Q: What surface does this minibinder cover on its target, a SprT-like domain-containing protein from Desulfuromonas?

Target: MTLYDFASRHDLWHHVEQAVVGLVSDTEAFLSRIQSVPIKASSATRSLGCYYSRGGEPHCIRLQFAQESDALHQTFLHEVAHLCDHLMAFQGKAYRGGHGKSWQEWARALQVSAQRCGHSPAVAKLHQQRLKVVAVCERCQEPIYRLRRLPARRQYRHARCGGRLRPV

Starting binder: MIRVVLRREGDRARLEIYEDGDLVFEEKRLEVDEAIERFRRLMEELHGNVTFALVNSGVSLSASNADDQDIADLIQ

Computed backbone of the complex, before any changes:
């Protein structure tokens, strides 16, 4: 599924078009460049979406489709702001995904909510369902819940009490 | 001694700098990727008697030789 297909299906292409027209002088070339960027599903529960680049070029946008419709639309527009910012201000360079002044101009043009916190109750529930005990504190016996095990190359401590964490 | 702490708090992060145990700099409620980038920059710029700490979901790591893999393992 392309960026154009997703945006068209969700009635968001007009938002993307208006933002590009407002900020880019050669709109036809810019729109042609961004519309083909792949949209891919994400299984992540710690983030709602991400713009990926490779070698200074756009690669894809990943979206967690379990989020509610309004949250999904805001996440999409947030990641499109990164894509556009990369192509406009950082063309040919590794993109770091900052939320600086140039990104904020794109976010404003795309009508990304200033109060969006990357919040989705459905994704939060999915995250909770995936948590498992990965360690136990040797001092206070409290279990530590994470998605992934703690690597053996480091010795970790319980942040609250300072005890060593024993992997399970 | 300088201690630099990157603390993930759900979908946001906090960056703290301590000098001899005193908090001298703090940024709250940063986007996680932004906080990581600023922490990496401090790892590159600060030398000498410096400790780097990563904190997330009740787990902490403190090391003078913290690296990008430690950030990926605990924060990302």
């Amino acid at each position: 599924m392309t960026l154009y297909d997703f945006a068209s299906r969700h009635d968001l292409w007009h938002h993307v078009e208006q933002a590009v027209v407002g900020l880019v002088s050669d709109t036809e070339a810019f729109l042609s460049r961004i519309q083909s960027v792949p949209i891919k599903a994400s299984s992540a529960t710690r983030s709602l979406g991400c713009y990926y680049s490779r070698g200074g070029e756009p690669h894809c946008i990943r979206l967690q489709f379990a989020q509610e419709s309004d949250a999904l639309h805001q996440t999409f527009l947030h990641e499109v702001a990164h894509l556009c910012d990369h192509l406009m201000a950082f063309q040919g360079k590794a993109y770091r995904g900052g939320h600086g002044k140039s990104w904020q101009e794109w976010a404003r043009a795309l009508q990304v909510s200033a109060q969006r916190c990357g919040h989705s109750p459905a994704v939060a529930k999915l995250h909770q369902q995936r948590l498992k005990v990965v360690a136990v504190c040797e001092r206070c016996q409290e279990p530590i819940y994470r998605l992934r095990r703690l690597p053996a190359r480091r010795q970790y401590r319980h942040a609250r009490c300072g005890g060593r964490l024993r992997p399970v | 001694m300088i201690r630099v702490v990157l603390r993930r708090e759900g979908d946001r992060a906090r960056l703290e700098i301590y000098e001899d145990g005193d908090l001298v700099f703090e940024e709250k409620r940063l986007e996680v990727d932004e906080a990581i980038e600023r922490f990496r920059r401090l790892m590159e710029e600060l030398h000498g008697n410096v400790t780097f700490a990563l904190v997330n979901s009740g787990v902490s790591l403190s090391a003078s030789n913290a690296d990008d893999q430690d950030i990926a393992d605990l924060i990302q």

A: Mostly arginine-rich loops. The binder's fifth strand pairs with the backbone of target R157 and A159, and its second helix lies against target R153 and R154. All structures and binding changes here are computed from modelled interfaces, not measured.

Q: The first trial is N56->D, A72->E and D73->N. Binder N56 grazes target R46 and R146, A72 grazes target R148, and D73 salt-bridges target R153. Is predicted binding worse or better?

A: Better, most likely, and this becomes the working design. D56 bridges target R46 and R146, E72's backbone hydrogen-bonds target R148, and N73 loses the salt bridge. An acid between two arginines plausibly helps, though no swap is isolated.

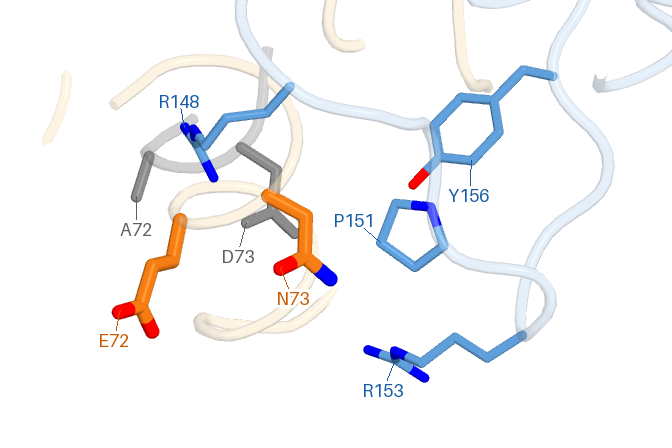
D73->N and A72->E near target R148, P151 and R153, with old side chains gray, new ones orange and target residues blue. In every panel, a dashed line is a polar contact in that particular model; the description keeps to bonds found in a majority of the models.

Q: Say we make E31->L, S60->L and Q69->E. E31 hydrogen-bonds target H99, S60 bonds to target R157, and Q69 rests against target R153. Gain, loss or no real change?

A: No real change is predicted, so the working design stays. E69 bridges target R153, but binder D56 loses target R146 and the leucines give up side-chain hydrogen bonds. These changes may cancel.

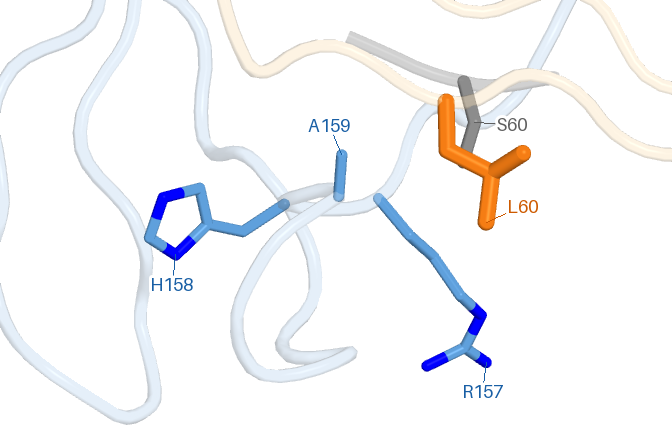
S60->L beside target R157, H158 and A159.

Q: Do V59->F, S60->E and A66->D improve recognition? V59 nestles among target L150, Y156 and L165, S60 pairs with target R157, and A66 brushes target R154.

A: No, predicted recognition worsens sharply, with no reliable pose. Phenylalanine may overfill valine's hydrophobic niche, though either acid could contribute.

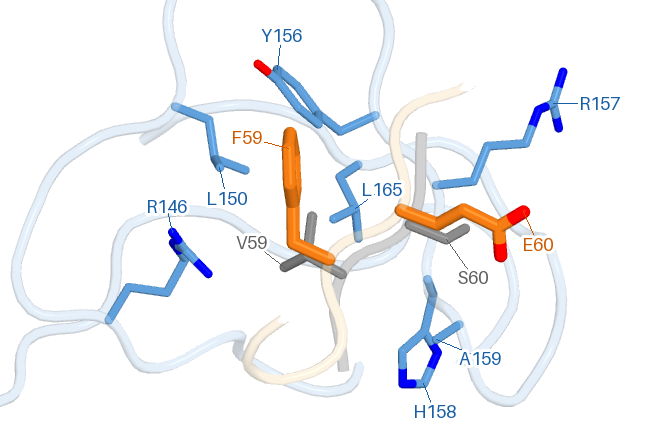
V59->F and S60->E overlaid on the earlier pose, near target L150, Y156 and R157.

Q: Do R8->F, R12->Y and R41->G favour binding? R8 lies against target R46, R12 skims target C117, and R41 is near target R96.

A: They disfavour it in the model. F8 still meets target R46, but binder L74 leaves target Y156. Any relief of charge repulsion seems outweighed, perhaps because glycine weakens the first helix.

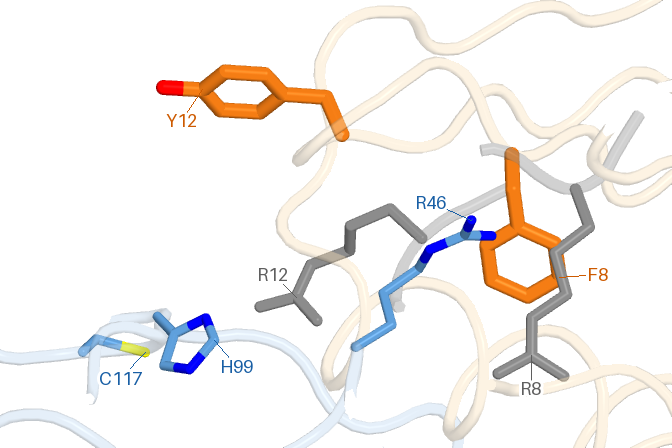
R8->F and R12->Y near target R46, H99 and C117.

Q: R12 skims target C117, N65 hydrogen-bonds target R154, and D70 bridges target R153 and R154. Your verdict on R12->M, N65->A and D70->K: tighter, looser or the same?

A: Much looser, by prediction, and the binder cannot be placed confidently. Lysine probably repels both arginines, while alanine lacks asparagine's hydrogen-bonding amide.

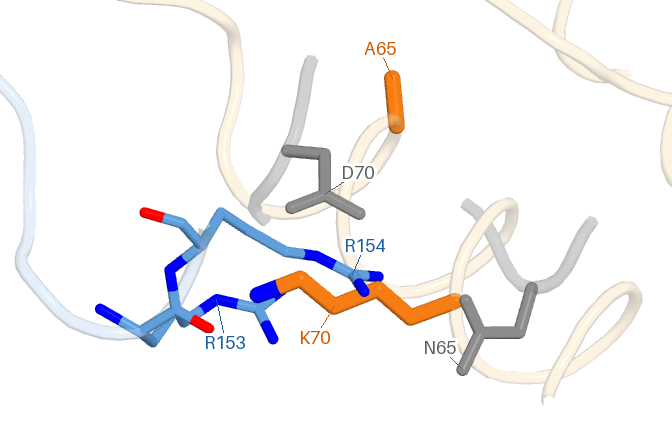
D70->K and N65->A overlaid on the earlier pose, beside target R153 and R154.

Q: E34 brushes target G98, L61 lies against target R154 and Y156, and N73 against target P151. True or false: E34->R, L61->V and N73->K boost affinity.

A: False; predicted affinity falls. V61 keeps both partners, but K73 makes only glancing contacts and binder N65 loses its bonds to target R154. Added positive charge may suit this surface poorly.

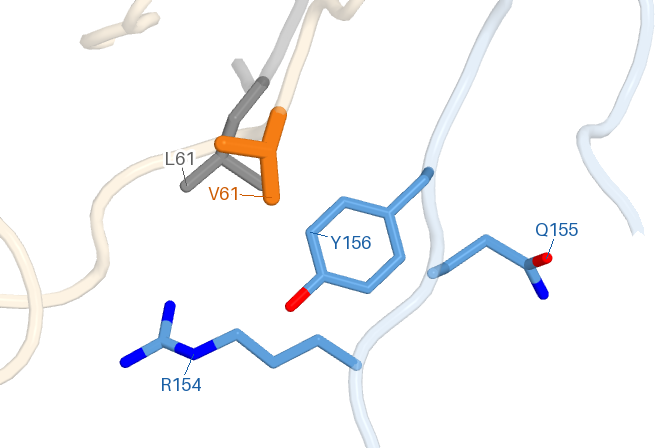
L61->V beside target R154, Q155 and Y156.

Q: Is binding worse or better with R8->L, D11->P and R29->N? R8 contacts target R46, D11 grazes target R46, S47 and G118, and R29 grazes target C117.

A: Far worse, the model says. L8 scarcely reaches target R46, P11 and N29 make only faint contacts, and binder L74 and Q76 lose target Y156 and R148, respectively. Proline might distort its loop, but the cause is unclear.

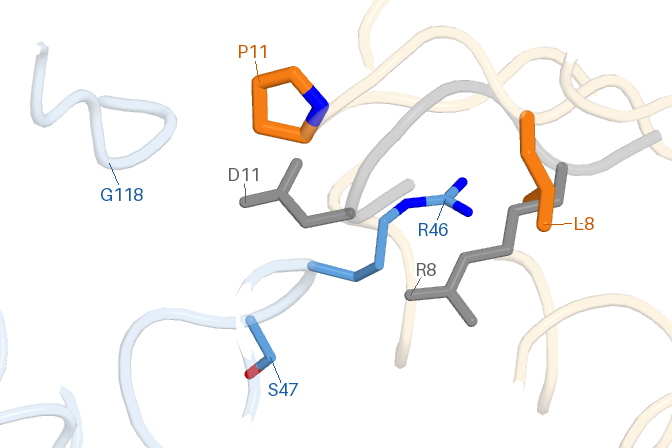
D11->P and R8->L near target R46, S47 and G118.

Q: Suppose we make R12->Y, R41->Y and V55->W, where the old residues lie near target C117, R96 and A159, respectively. Gain, loss or neither?

A: Neither is predicted, so nothing carries forward. The pose shifts, setting Y41 against target A94 and R96, and W55 against target A159. Lost contacts, including binder Q76's bond to target R148, may offset this packing.

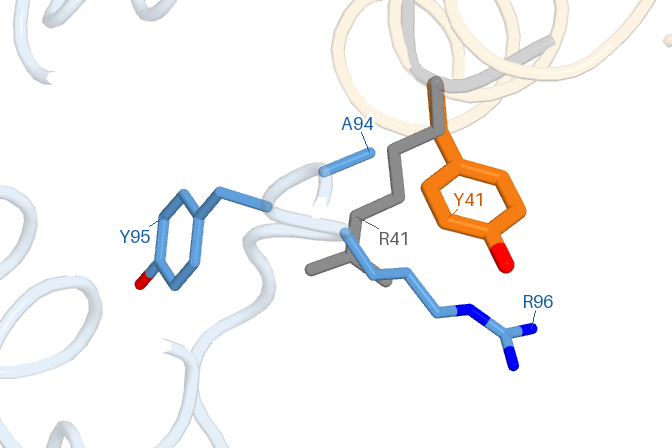
R41->Y near target A94, Y95 and R96, with the old binder overlaid on the new pose.

Q: Do D33->N, D56->N and E72->D improve recognition? D33 brushes target C50, D56 bridges target R46 and R146, and E72's backbone bonds to target R148.

A: No, modelled recognition is far poorer, with no dependable pose. Removing the charge at 56 is a plausible cause, consistent with the first trial, but the other swaps may matter.

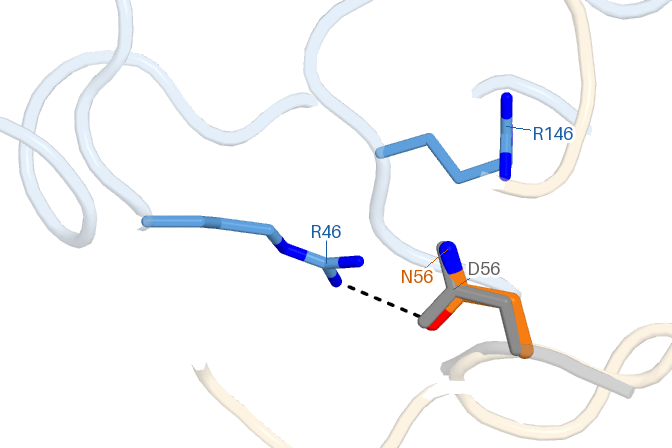
D56->N beside target R46 and R146.

Q: E31 bonds to target H99, D56 to target R46 and R146, and D70 to target R153 and R154. Do E31->D, D56->E and D70->S favour or disfavour binding?

A: They strongly disfavour predicted binding, leaving the placement uncertain. Serine cannot replace D70's salt bridges, and changing the other acids' lengths may misalign them.

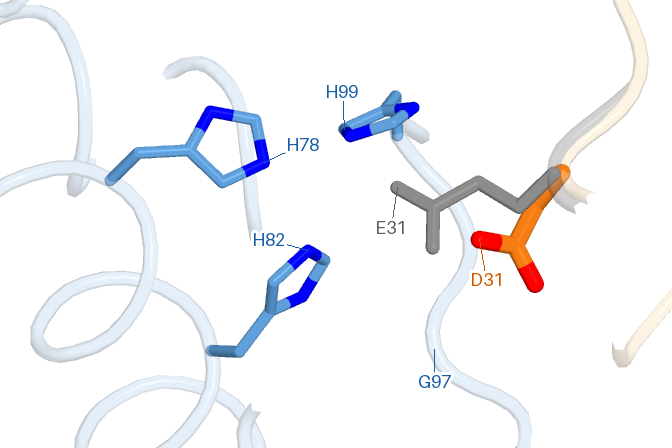
E31->D overlaid on the earlier pose, near target H78, H82 and H99.

Q: Tighter, looser or the same with R8->K, E31->A and A63->Q? R8 rests on target R46, E31 on target H99, and A63 just reaches target R154.

A: Far looser is the prediction. No trustworthy pose emerges, so contacts cannot explain why.

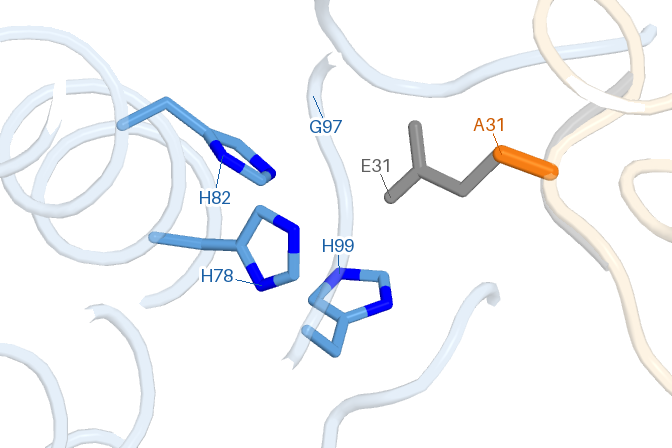
E31->A overlaid on the earlier pose, near target H78, H82 and H99.

Q: D33 brushes target C50, S60 bonds to target R157, and N73 meets target P151. True or false: D33->E, S60->I and N73->D raise affinity.

A: False; computed affinity drops. I60 keeps the strand pairing and adds packing, but E33 approaches target E79, and binder L61 and N65 lose contacts with target R154. Repulsion between the acids may contribute.

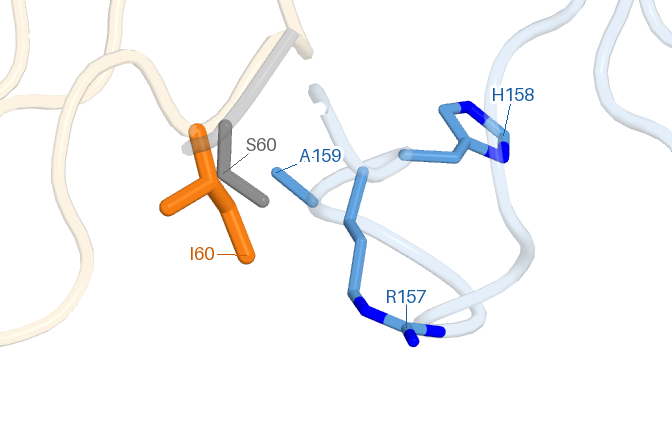
S60->I beside target R157, H158 and A159.

Q: Is binding worse or better with E31->Q, L61->I and A66->S? E31 bonds to target H99, L61 contacts target R154 and Y156, and A66 grazes target R154.

A: Much worse in the prediction, with no convincing pose. Isoleucine branches nearer the backbone and may fit leucine's site poorly, though that is conjecture.

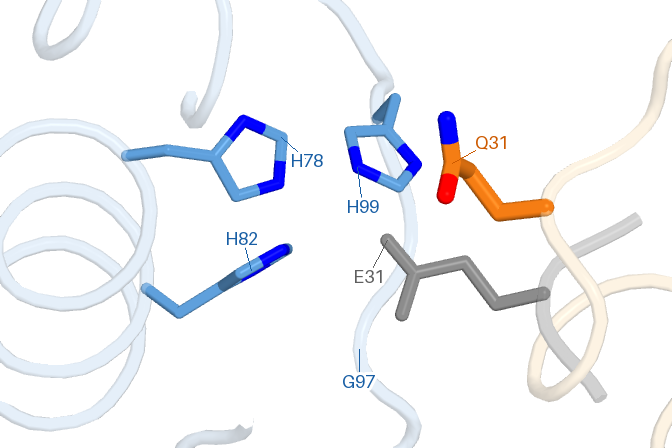
E31->Q near target H78, H82 and H99.

Q: Say we combine D11->Q, E31->L and S60->L. D11 grazes target R46, S47 and G118, while E31 and S60 bond to target H99 and R157. Gain, loss or no real change?

A: A large predicted gain, making this the working design. Q11 lies against target S120 and hydrogen-bonds its backbone, while binder R12 bonds to the backbone of target A114 and C117. L31 touches the target only lightly, and L60 keeps the strand pairing. Both leucines changed little alongside Q69->E, which points to Q11, perhaps in concert with them.

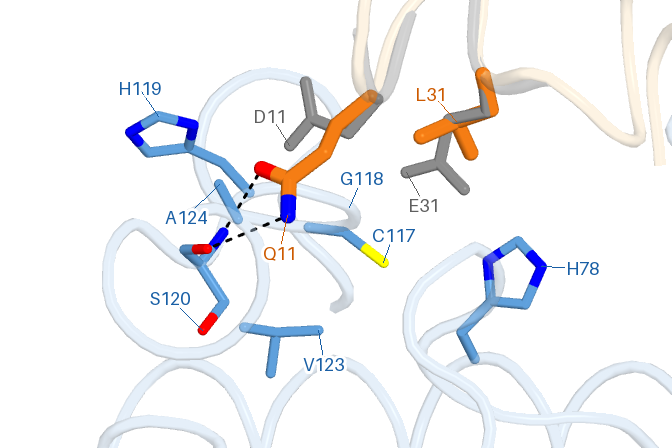
D11->Q and E31->L near target H78, C117 and S120, with the old binder overlaid on the new pose.

Q: Do D33->A, L61->M and A63->S improve recognition? D33 now skims target H78, H82 and H99, L61 contacts target R154 and Y156, and A63 grazes target R154.

A: No, predicted recognition worsens. M61 keeps both partners and S63 hydrogen-bonds target R154, but A33 has no stable contact, and binder Q11 and R12 lose target S120 and A114. Those distant losses may outweigh the new bond.

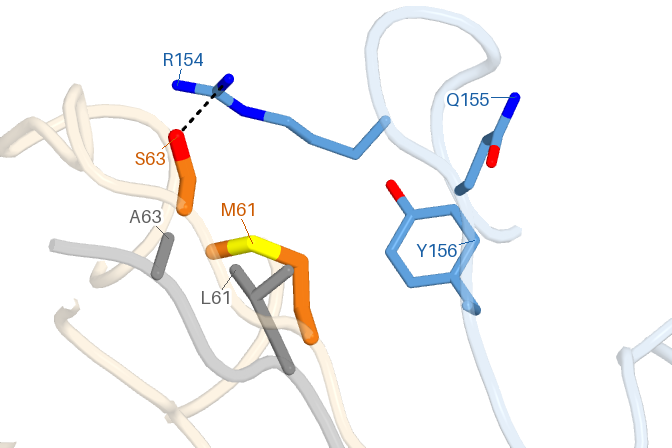
L61->M and A63->S beside target R154, Q155 and Y156.

Q: Which design comes out best overall?

A: The one carrying D11->Q, E31->L, N56->D, S60->L, A72->E and D73->N. It is predicted to bind far better than the start, with a confidently modelled interface.

Final binder: MIRVVLRREGQRARLEIYEDGDLVFEEKRLLVDEAIERFRRLMEELHGNVTFALVDSGVLLSASNADDQDIENLIQ

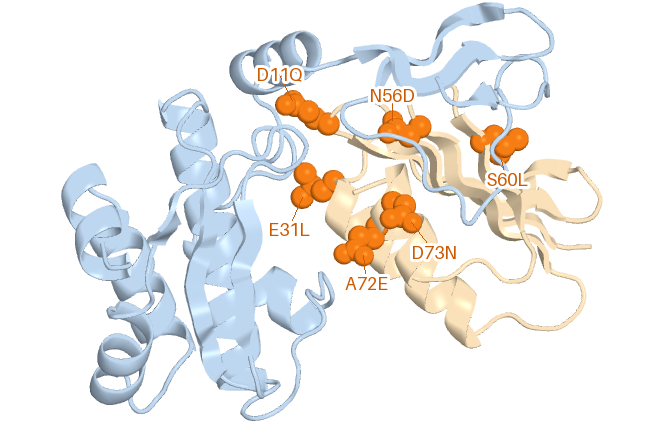
The final complex, with the target pale blue, the binder pale orange and changed side chains as orange spheres.

Q: What does this target want from a binder?

A: The predictions favour acids facing its arginines: binder D56 at target R46 and R146, and binder D70 at target R153 and R154. They favour a paired strand, with valine at binder position 59 in the hydrophobic niche and leucine at 61 against target Y156. Binder Q11 and R12 supply long polar side chains that bond to the target's loop backbone, and positions 31 and 60 accept leucine.

Because the swaps come in groups, the cautions are inferences: avoid bulk at 59, reshaping L61, removing the acids at 56 or 70, proline at 11, and lysine in the second helix where it faces the target's arginines.